# Amino acid substitutions in a minibinder against the HslVU ATPase subunit

The target is the ATPase subunit of the ATP-dependent protease HslVU (ClpYQ) from Hahella.

Target sequence, possibly a single domain: MQSYFGNFADQAKHMYEPVGKIGSLVVSNLERVAEFQMDAAKSYADLTMKQWKDIADIKDVESLKNFAAGQAELASEISKKWVEDMKVLGDMGIEFKDEVEKILATSRNGADKPADKAGA

Starting binder sequence: HLSPEDEEKAFENFAKENFAPVLHPLLVAQAKVIITKLVRAGENPEEIVDILVGMLKRIFAAIDLENKQLAKDLVEDFEKRLKEAVEETKASM

Predicted structure:
């Protein structure tokens, strides 16, 4: 009776362990993505707030021309930042996918260790 | 990681999914604030519109979109909305 419960619990742990690792990885990845997105959102908000402050200072056609002259450079800066942010997010997705695949591969090879070297 | 071709497609999708529905209305709203202030201050409405339309064209040039049909359509819409804002401002004076 006790050997059945002990053996069953060991089998359940082997089935449960990769699910728990993947769950921890999901939470960690969501935290990385959320922190990155909050930092990016703050940067875009700061630029937007500065733009509205500059608009508030437009009084005549001459100050309008000065404002307009700076907008192409600002747009280039924002475009580059957006492309860089998309690359960072894409890399996080690739890393997440690769780490999930590692966990699944390790679970296949590592069940009832130490068989992964013998099972080559 | 993204190939150069995938980066170009990602940027084009950004423009279609974000610029037209989000940034363009914001730029129109900002331009309307400027038009209201300067037309009421006695500045030449045609000169204000020309400067703002030229500004948008230079923005699209700076982000490599000037030759895309989407950018041309947005410039056309922008100019139309700015001319409407001039008439609304004059009517309110």
């Amino acid at each position: 009776m006790q050997s059945y419960f002990g053996n069953f619990a060991d089998q359940a742990k082997h089935m449960y362990e990769p699910v728990g690792k993947i769950g921890s990885l999901v939470v960690s990845n969501l935290e990385r993505v959320a922190e990155f997105q909050m930092d990016a959102a703050k940067s875009y908000a700061d630029l937007t707030m500065k733009q509205w402050k500059d608009i508030a200072d437009i009084k005549d056609v001459e100050s309008l021309k000065n404002f307009a002259a700076g907008q192409a450079e600002l747009a280039s800066e924002i475009s580059k930042k957006w492309v860089e942010d998309m690359k960072v997010l894409g890399d996080m997705g690739i890393e997440f996918k690769d780490e999930v695949e590692k966990i699944l591969a390790t679970s296949r090879n590592g069940a009832d260790k130490p068989a992964d070297k013998a099972g080559a | 990681h993204l190939s150069p071709e995938d980066e170009e497609k990602a940027f084009e999708n950004f423009a279609k999914e974000n610029f037209a529905p989000v940034l363009h209305p914001l730029l129109v709203a900002q331009a309307k604030v400027i038009i209201t202030k300067l037309v009421r201050a006695g500045e030449n409405p045609e000169e204000i519109v020309d400067i703002l339309v030229g500004m948008l064209k230079r923005i699209f040039a700076a982000i490599d979109l000037e030759n895309k049909q989407l950018a041309k359509d947005l410039v056309e819409d922008f100019e139309k909305r700015l001319k409407e804002a001039v008439e609304e401002t004059k009517a309110s004076m």

Every structure and binding outcome described here comes from computational prediction, not measurement.

Mutant 1. The first helix of the binder receives Glu7→Gln, Lys37→Tyr and Leu38→Pro. In the parent, here the starting design, Glu7 grazes target Lys87, Lys37 hydrogen-bonds to the backbone of target Ala56 and Ile58, and Leu38 rests against target Ile58, Lys59, Asp60 and Leu64. The mutant ranks far worse. No reliable bound arrangement emerges, so there are no new contacts to read. Proline can disrupt a helix, and tyrosine cannot reproduce the bonding of lysine's amino group, but the effects cannot be separated.

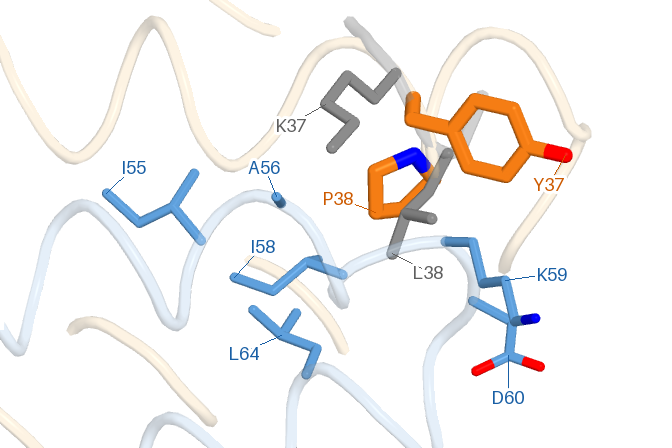
Lys37→Tyr and Leu38→Pro near target Ile55, Ala56, Ile58, Lys59, Asp60 and Leu64, with old side chains in gray, new ones in orange and target residues in blue. Here and below, any dashes link polar atoms that lie close in one sampled model; the text goes by what most predictions agree on, which may be fewer bonds.

Mutant 2. Ala29→Glu changes a first-helix residue that has no lasting contact with the target. Predicted affinity is essentially unchanged, and the parent stays. The glutamate finds no partner on the target either, which probably explains why the added charge matters so little.

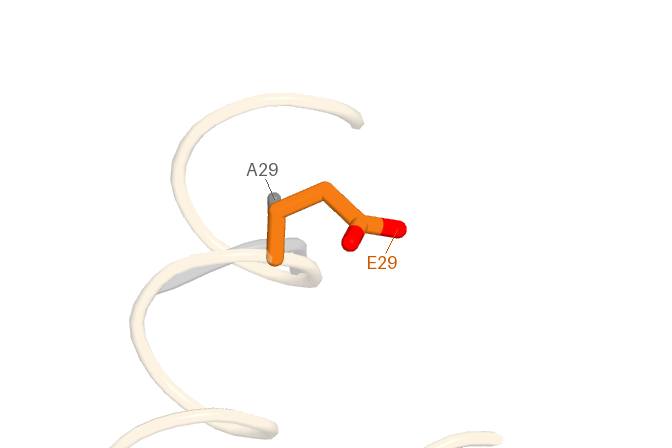
Ala29→Glu, with no target residue close enough to draw.

Mutant 3. Ile51→Pro, Leu52→Tyr and Ile59→Ala all fall in the binder's second helix. Ile51 lies against target Leu64 and Lys65, Leu52 just reaches Leu64, and Ile59 meets target Gln71 and Ala75. Predicted affinity is far lower, and the binder cannot be placed with any certainty. Proline lacks the backbone NH that a helix needs, making it a likely culprit, although the bulkier tyrosine and the shorter alanine may contribute.

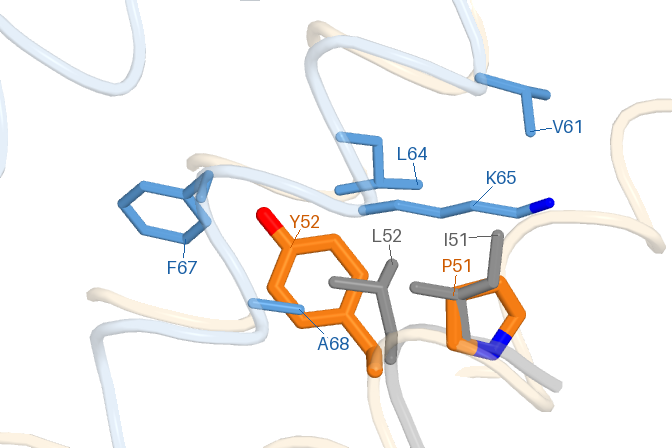
Ile51→Pro and Leu52→Tyr, laid onto the parent's pose, near target Val61, Leu64, Lys65, Phe67 and Ala68.

Mutant 4. Val75→Leu lengthens a side chain in the binder's third helix, away from the interface. The mutant ranks level with the parent and is not kept. Leucine also stays clear of the target, so this exchange of similar hydrophobic residues appears to leave the binding surface alone.

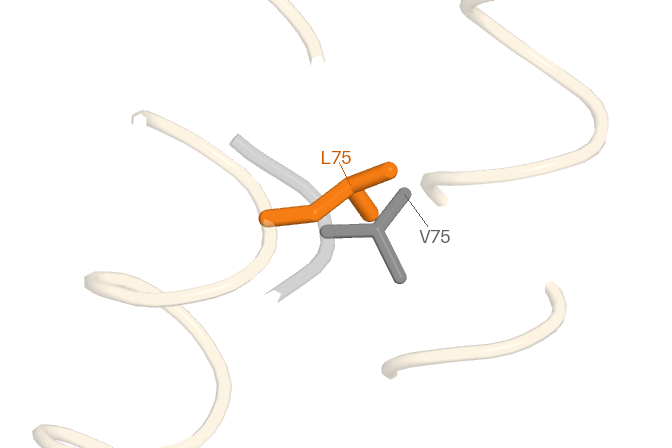
Val75→Leu, with no target residue within drawing range.

Mutant 5. Ile34→Tyr, Leu38→Ile and Ile51→Glu alter binder residues that converge on target Leu64. Ile34 also touches target Ile55 and Ile58, Leu38 covers target residues 58 to 60, and Ile51 adjoins target Lys65. This combination ranks far worse, with no dependable model of the complex. The hydrophobic cluster around Leu64 may be unable to absorb a large ring, altered branching and a negative charge at once.

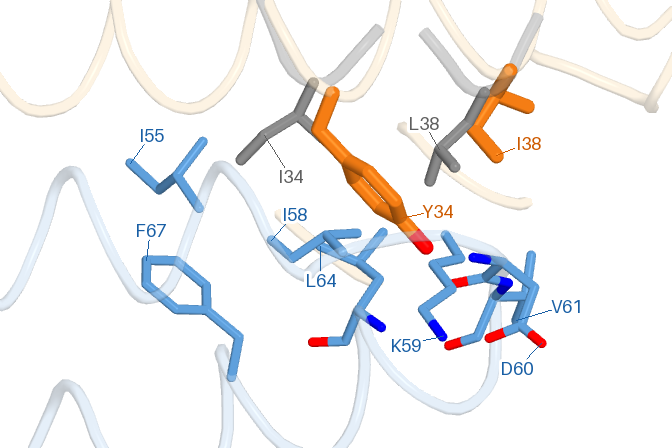
Ile34→Tyr and Leu38→Ile, overlaid on the parent's pose, beside target Ile55, Ile58, Lys59, Asp60, Val61, Leu64 and Phe67.

Mutant 6. The substitutions are Ala10→Phe, Leu38→Asp and Arg58→Val. Binder Ala10 brushes target Trp82, and binder Arg58 brushes target Ala68 and Ala72, while Leu38 nestles among target Ile58, Lys59, Asp60 and Leu64. Predicted affinity is far lower, and again the binding mode is unresolved. Aspartate would replace hydrophobic contact with a negative charge near target Asp60. Every mutant that changes Leu38 has fared badly, which suggests that it matters, though it is never changed alone.

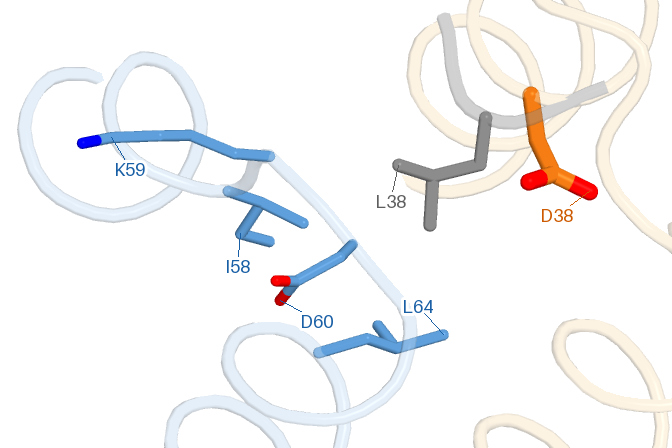
Leu38→Asp, superimposed on the parent's pose, with target Ile58, Lys59, Asp60 and Leu64.

Mutant 7. Ala62→Tyr puts a large ring in the second helix, where the binder's alanine sits against target Ala72. The mutant ranks worse. Tyrosine lies against target Ser76 instead, and neighboring binder Ile63 loses target Ala75. The helices probably approach too closely here to accommodate the ring without disturbing the surrounding fit.

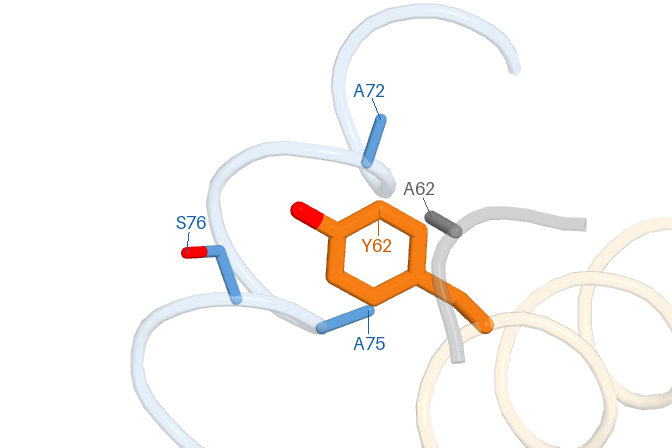
Ala62→Tyr beside target Ala72, Ala75 and Ser76.

Mutant 8. Ala10→Leu enlarges the first-helix residue that skims target Trp82. There is no appreciable change in predicted affinity, so the parent stands. Leucine reaches target Met86, but binder Phe11 loses Trp82, and the gain and loss may simply cancel.

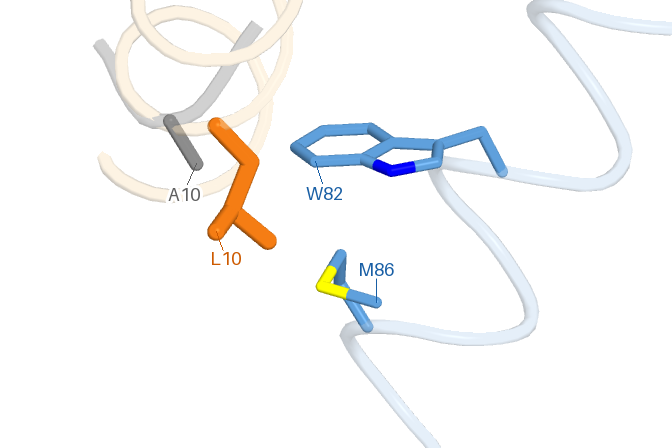
Ala10→Leu with target Trp82 and Met86.

Mutant 9. Gln30→Arg in the first helix accompanies Ile48→Val and Leu52→Phe in the second. Gln30 rests on target Trp52 and Ile55, Ile48 contacts target Leu64, and Leu52 only grazes it. Predicted affinity is lower. Val48 and Phe52 both meet Leu64, but Arg30 merely skims target Gln51 and Ile55. Binder Leu26 and Val33 lose target Trp52, and binder Ile34 loses Leu64. Uncovering the tryptophan is a plausible cost, perhaps because the long, charged arginine fits poorly beside it.

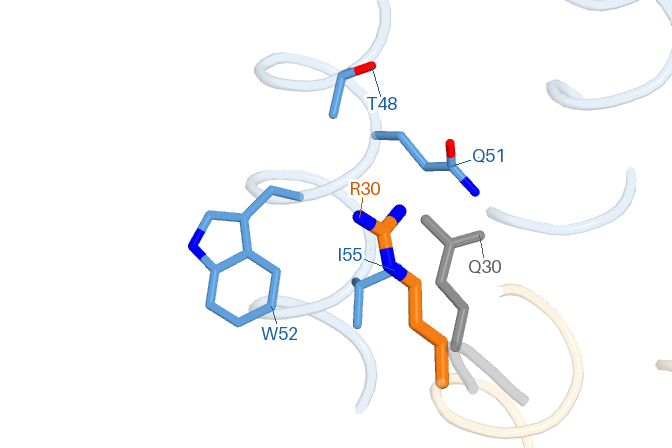
Gln30→Arg near target Thr48, Gln51, Trp52 and Ile55.

Mutant 10. Ala10→Val places a branched side chain at the binder position that lightly touches target Trp82. It ranks about the same and is not adopted. Valine makes fuller contact with the tryptophan, yet, as with leucine, extra hydrophobic surface at this peripheral position seems to add little.

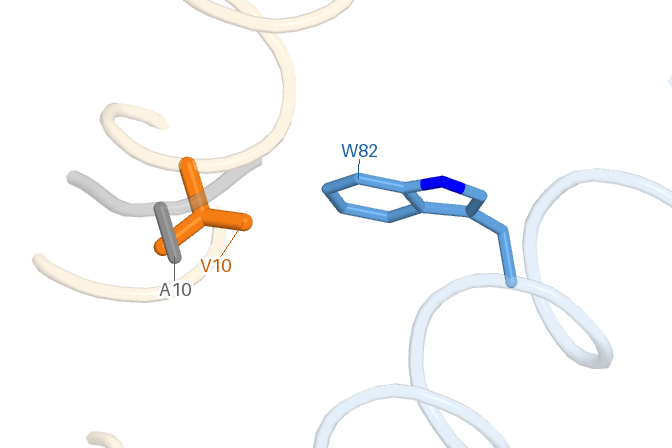
Ala10→Val next to target Trp82.

Mutant 11. Ile48→Val, this time alone, removes a methyl group from a second-helix residue touching target Leu64. The mutant ranks better and becomes the parent. Valine keeps that contact, while larger changes appear far away. Binder Glu8 forms a salt bridge with target Lys87, and binder Phe11 shifts from target Trp82 to Met86 and Lys87. Binder Phe14 also leaves Trp82, and binder Glu47 loses its salt bridge to target Lys65. The smaller residue may let the binder settle differently, though the local contacts do not explain the gain. The setback in mutant 9 therefore probably involves Arg30, Phe52 or both.

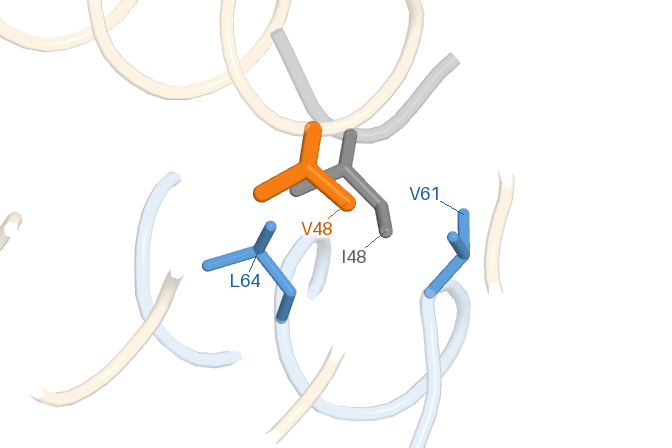
Ile48→Val beside target Val61 and Leu64.

Mutant 12. Phe11→Leu removes the first-helix aromatic ring that now lies against target Met86 and Lys87. Predicted affinity is lower than for the Val48 parent. Leucine makes only glancing contact with target Val83 and Met86. Binder Leu52 gains target Leu64, but the Glu8 salt bridge disappears, and binder Ala15 loses both its contact with target Val83 and its backbone hydrogen bond to target Trp82. A broad ring probably helps seat this whole end of the helix.

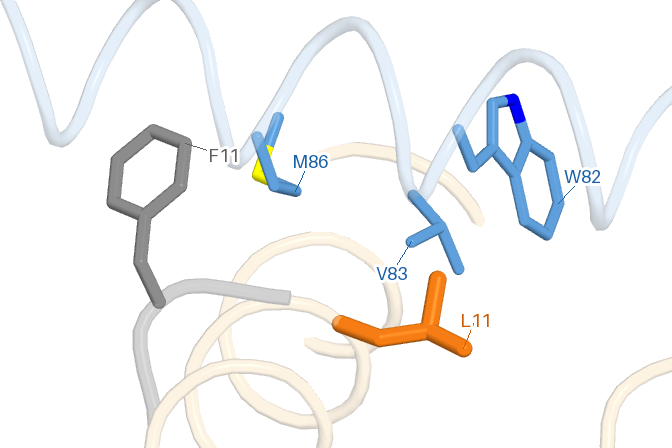
Phe11→Leu, with the parent laid onto the mutant's pose, near target Trp82, Val83 and Met86.

Mutant 13. Ala15→Trp, Phe19→Trp and Glu43→Trp each introduce an indole ring. Ala15 bonds through its backbone to target Trp82 and touches Val83 and Met86, while Phe19 contacts target Ile78, Ser79 and Trp82. Glu43, in a binder loop, lies against target Asp60 and Val61 and hydrogen-bonds to the Val61 backbone. The result ranks worse. Trp43 keeps those neighbors without the hydrogen bond, and neither Trp15 nor Trp19 stays in touch with the target. Binder Glu8 and Phe11 also lose their partners, despite new contacts from binder Phe14, Ile34 and Leu52. The rings may be too large for the first helix to lie close.

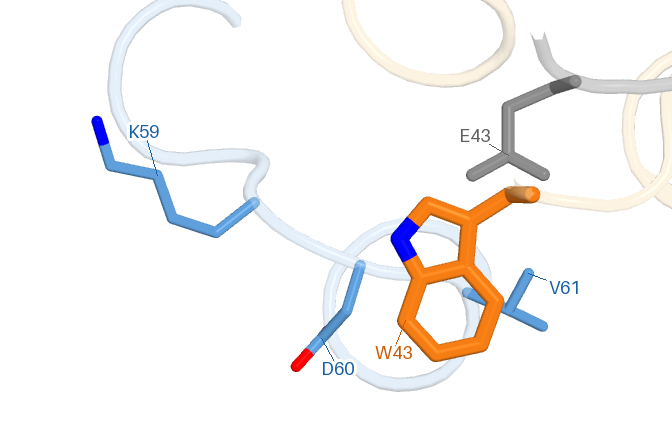
Glu43→Trp near target Lys59, Asp60 and Val61.

Mutant 14. The first helix takes Phe11→Tyr, Ala15→Ile and Ala29→Leu. In the parent, Phe11 meets target Met86 and Lys87, Ala15 engages target Trp82, Val83 and Met86, and Ala29 now touches target Trp52. Predicted affinity holds steady, and the parent is retained. Tyr11 keeps Lys87, Ile15 preserves the backbone hydrogen bond while lying against Trp82, Val83 and Met86, and Leu29 stays on Trp52. Binder Lys16 also reaches target Ser79. Keeping a ring at 11 and only moderate bulk at 15 seems compatible with this surface.

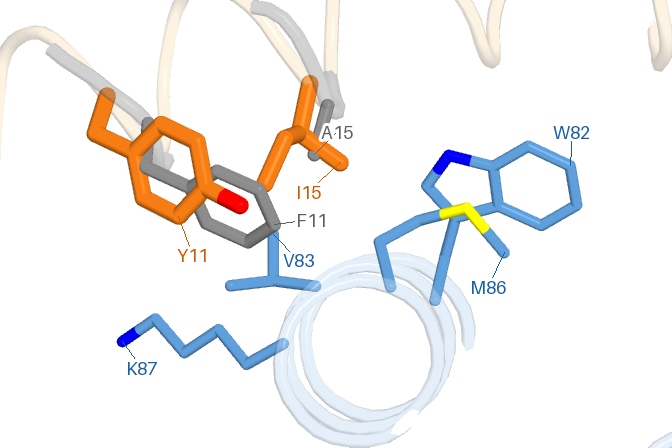
Ala15→Ile and Phe11→Tyr with target Trp82, Val83, Met86 and Lys87.

Mutant 15. Phe14→Ile, Val33→Met and Ile59→Val change binder residues that contact, respectively, target Met86, target Trp52, and target Gln71 and Ala75. The ranking is about even, so none is carried forward. Ile14 falls out of contact, Met33 extends to target Ile55 as well as Trp52, and Val59 keeps the same partners. These positions may be fairly forgiving, or a gain at 33 may offset a loss at 14.

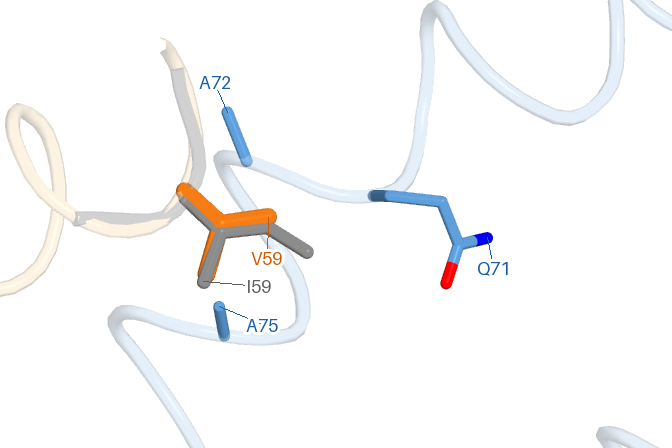
Ile59→Val against target Gln71, Ala72 and Ala75.

Mutant 16. Asn18→Ser and Pro21→Ile in the first helix are combined with Arg58→Asn in the second. Asn18 grazes target Trp82, Pro21 has no persistent target contact, and Arg58 skims target Ala68 and Ala72. Predicted affinity is higher, and this mutant becomes the parent. Ser18 hydrogen-bonds to Trp82, Ile21 stays off the target, and Asn58 only brushes Ala72. Binder Ile34 also gains target Phe67. The short hydroxyl side chain may be well placed for the tryptophan, and removing proline may steady the helix, but no single substitution can be credited.

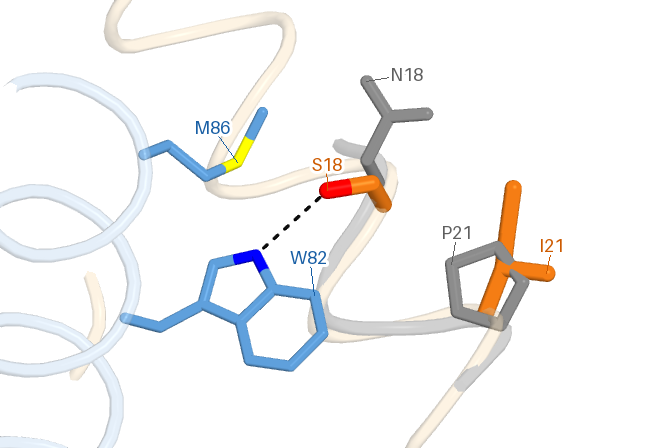
Asn18→Ser and Pro21→Ile, with target Trp82 and Met86.

Mutant 17. The substitutions are Glu8→Asp, Glu12→Ile and Ile59→Met. Both first-helix glutamates form salt bridges with target Lys87, and Ile59 rests against target Gln71 and Ala75. The mutant ranks alongside the parent, which stays. Asp8 maintains its salt bridge, Ile12 only grazes target Val83, and Met59 keeps the isoleucine's partners, while binder Ile34 loses target Phe67. One acidic partner for Lys87 may be enough.

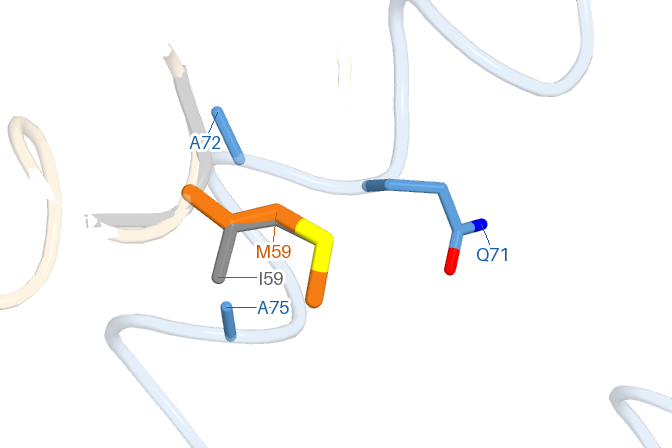
Ile59→Met beside target Gln71, Ala72 and Ala75.

Mutant 18. Ala29→Glu, Ala62→Gly and Asp73→Glu are spread across the binder's helices. Ala29 lightly touches target Trp52, Ala62 meets target Ala72, and Asp73 lies outside the interface. Predicted affinity stays much the same, leaving the parent in place. Glu29 remains marginal, Glu73 finds no target partner, and Gly62 forms a backbone hydrogen bond with target Ser76. Binder Ile34 again loses target Phe67. Compared with the tyrosine tried earlier, glycine seems to suit the tight space at 62.

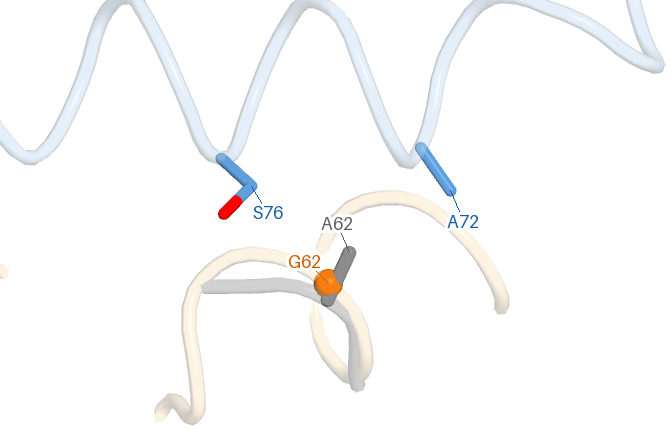
Ala62→Gly near target Ala72 and Ser76.

Mutant 19. Ile35→Thr and Val75→Leu, at binder positions without lasting target contacts, accompany Ala62→Gly, where alanine touches target Ala72. The mutant ranks neither better nor worse and is not kept. Thr35 and Leu75 stay off the target, and Gly62 again bonds to target Ser76. Binder Leu52 gains target Leu64, but binder Val48 loses it, Ile34 loses target Phe67, and Lys37 loses a hydrogen bond to the backbone of target Ile55. These small rearrangements apparently balance out.

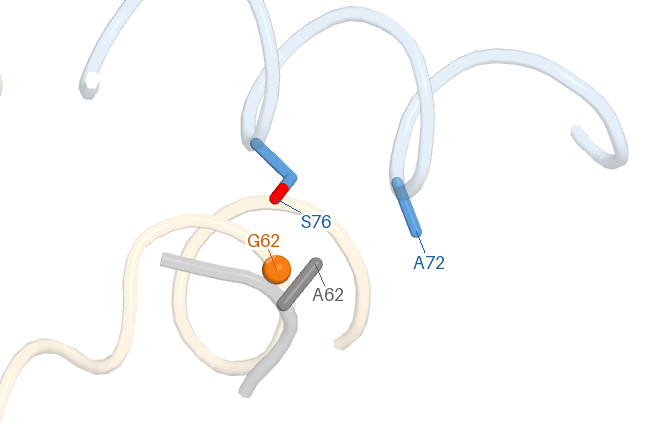
Ala62→Gly, as modelled in this mutant, with target Ala72 and Ser76.

The best design overall is mutant 16, which carries Asn18→Ser, Pro21→Ile and Arg58→Asn together with the inherited Ile48→Val. It ranks far better than the starting design, and its predicted interface is well defined.

Final binder sequence: HLSPEDEEKAFENFAKESFAIVLHPLLVAQAKVIITKLVRAGENPEEVVDILVGMLKNIFAAIDLENKQLAKDLVEDFEKRLKEAVEETKASM

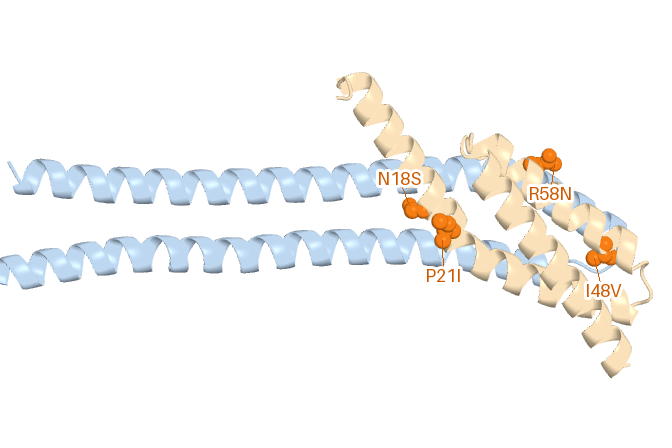
The whole final complex, with the target in pale blue, the binder in pale orange and the side chains that differ from the start as orange spheres.

The predictions favor a binder that covers this target's hydrophobic patches with closely fitting helices. Around target Leu64 and the adjoining loop, they favor aliphatic residues at binder positions 34, 38, 48 and 51, with valine preferred to isoleucine at 48. Binder Lys37 and Glu43 border this cluster with hydrogen bonds to the target backbone. Target Trp52 is covered by binder Leu26, Gln30 and Val33. Along the second helix, binder Met55 and Ile63 supply hydrophobic contact, position 59 accepts isoleucine, valine or methionine, and position 62 should stay small.

Around target Trp82, Met86 and Lys87, the favored binder has an aromatic ring at 11, a small or medium side chain at 15, phenylalanine at 19 and an acidic residue near the lysine. Ser18 adds a hydrogen bond, although its benefit is seen only together with Ile21 and Asn58.

The predictions argue against leucine at binder position 11 and tyrosine at 62. Less certainly, since they are tested only in combinations, they discourage proline or negative charge at 38 and 51, arginine at 30, and tryptophan at 15 and 19.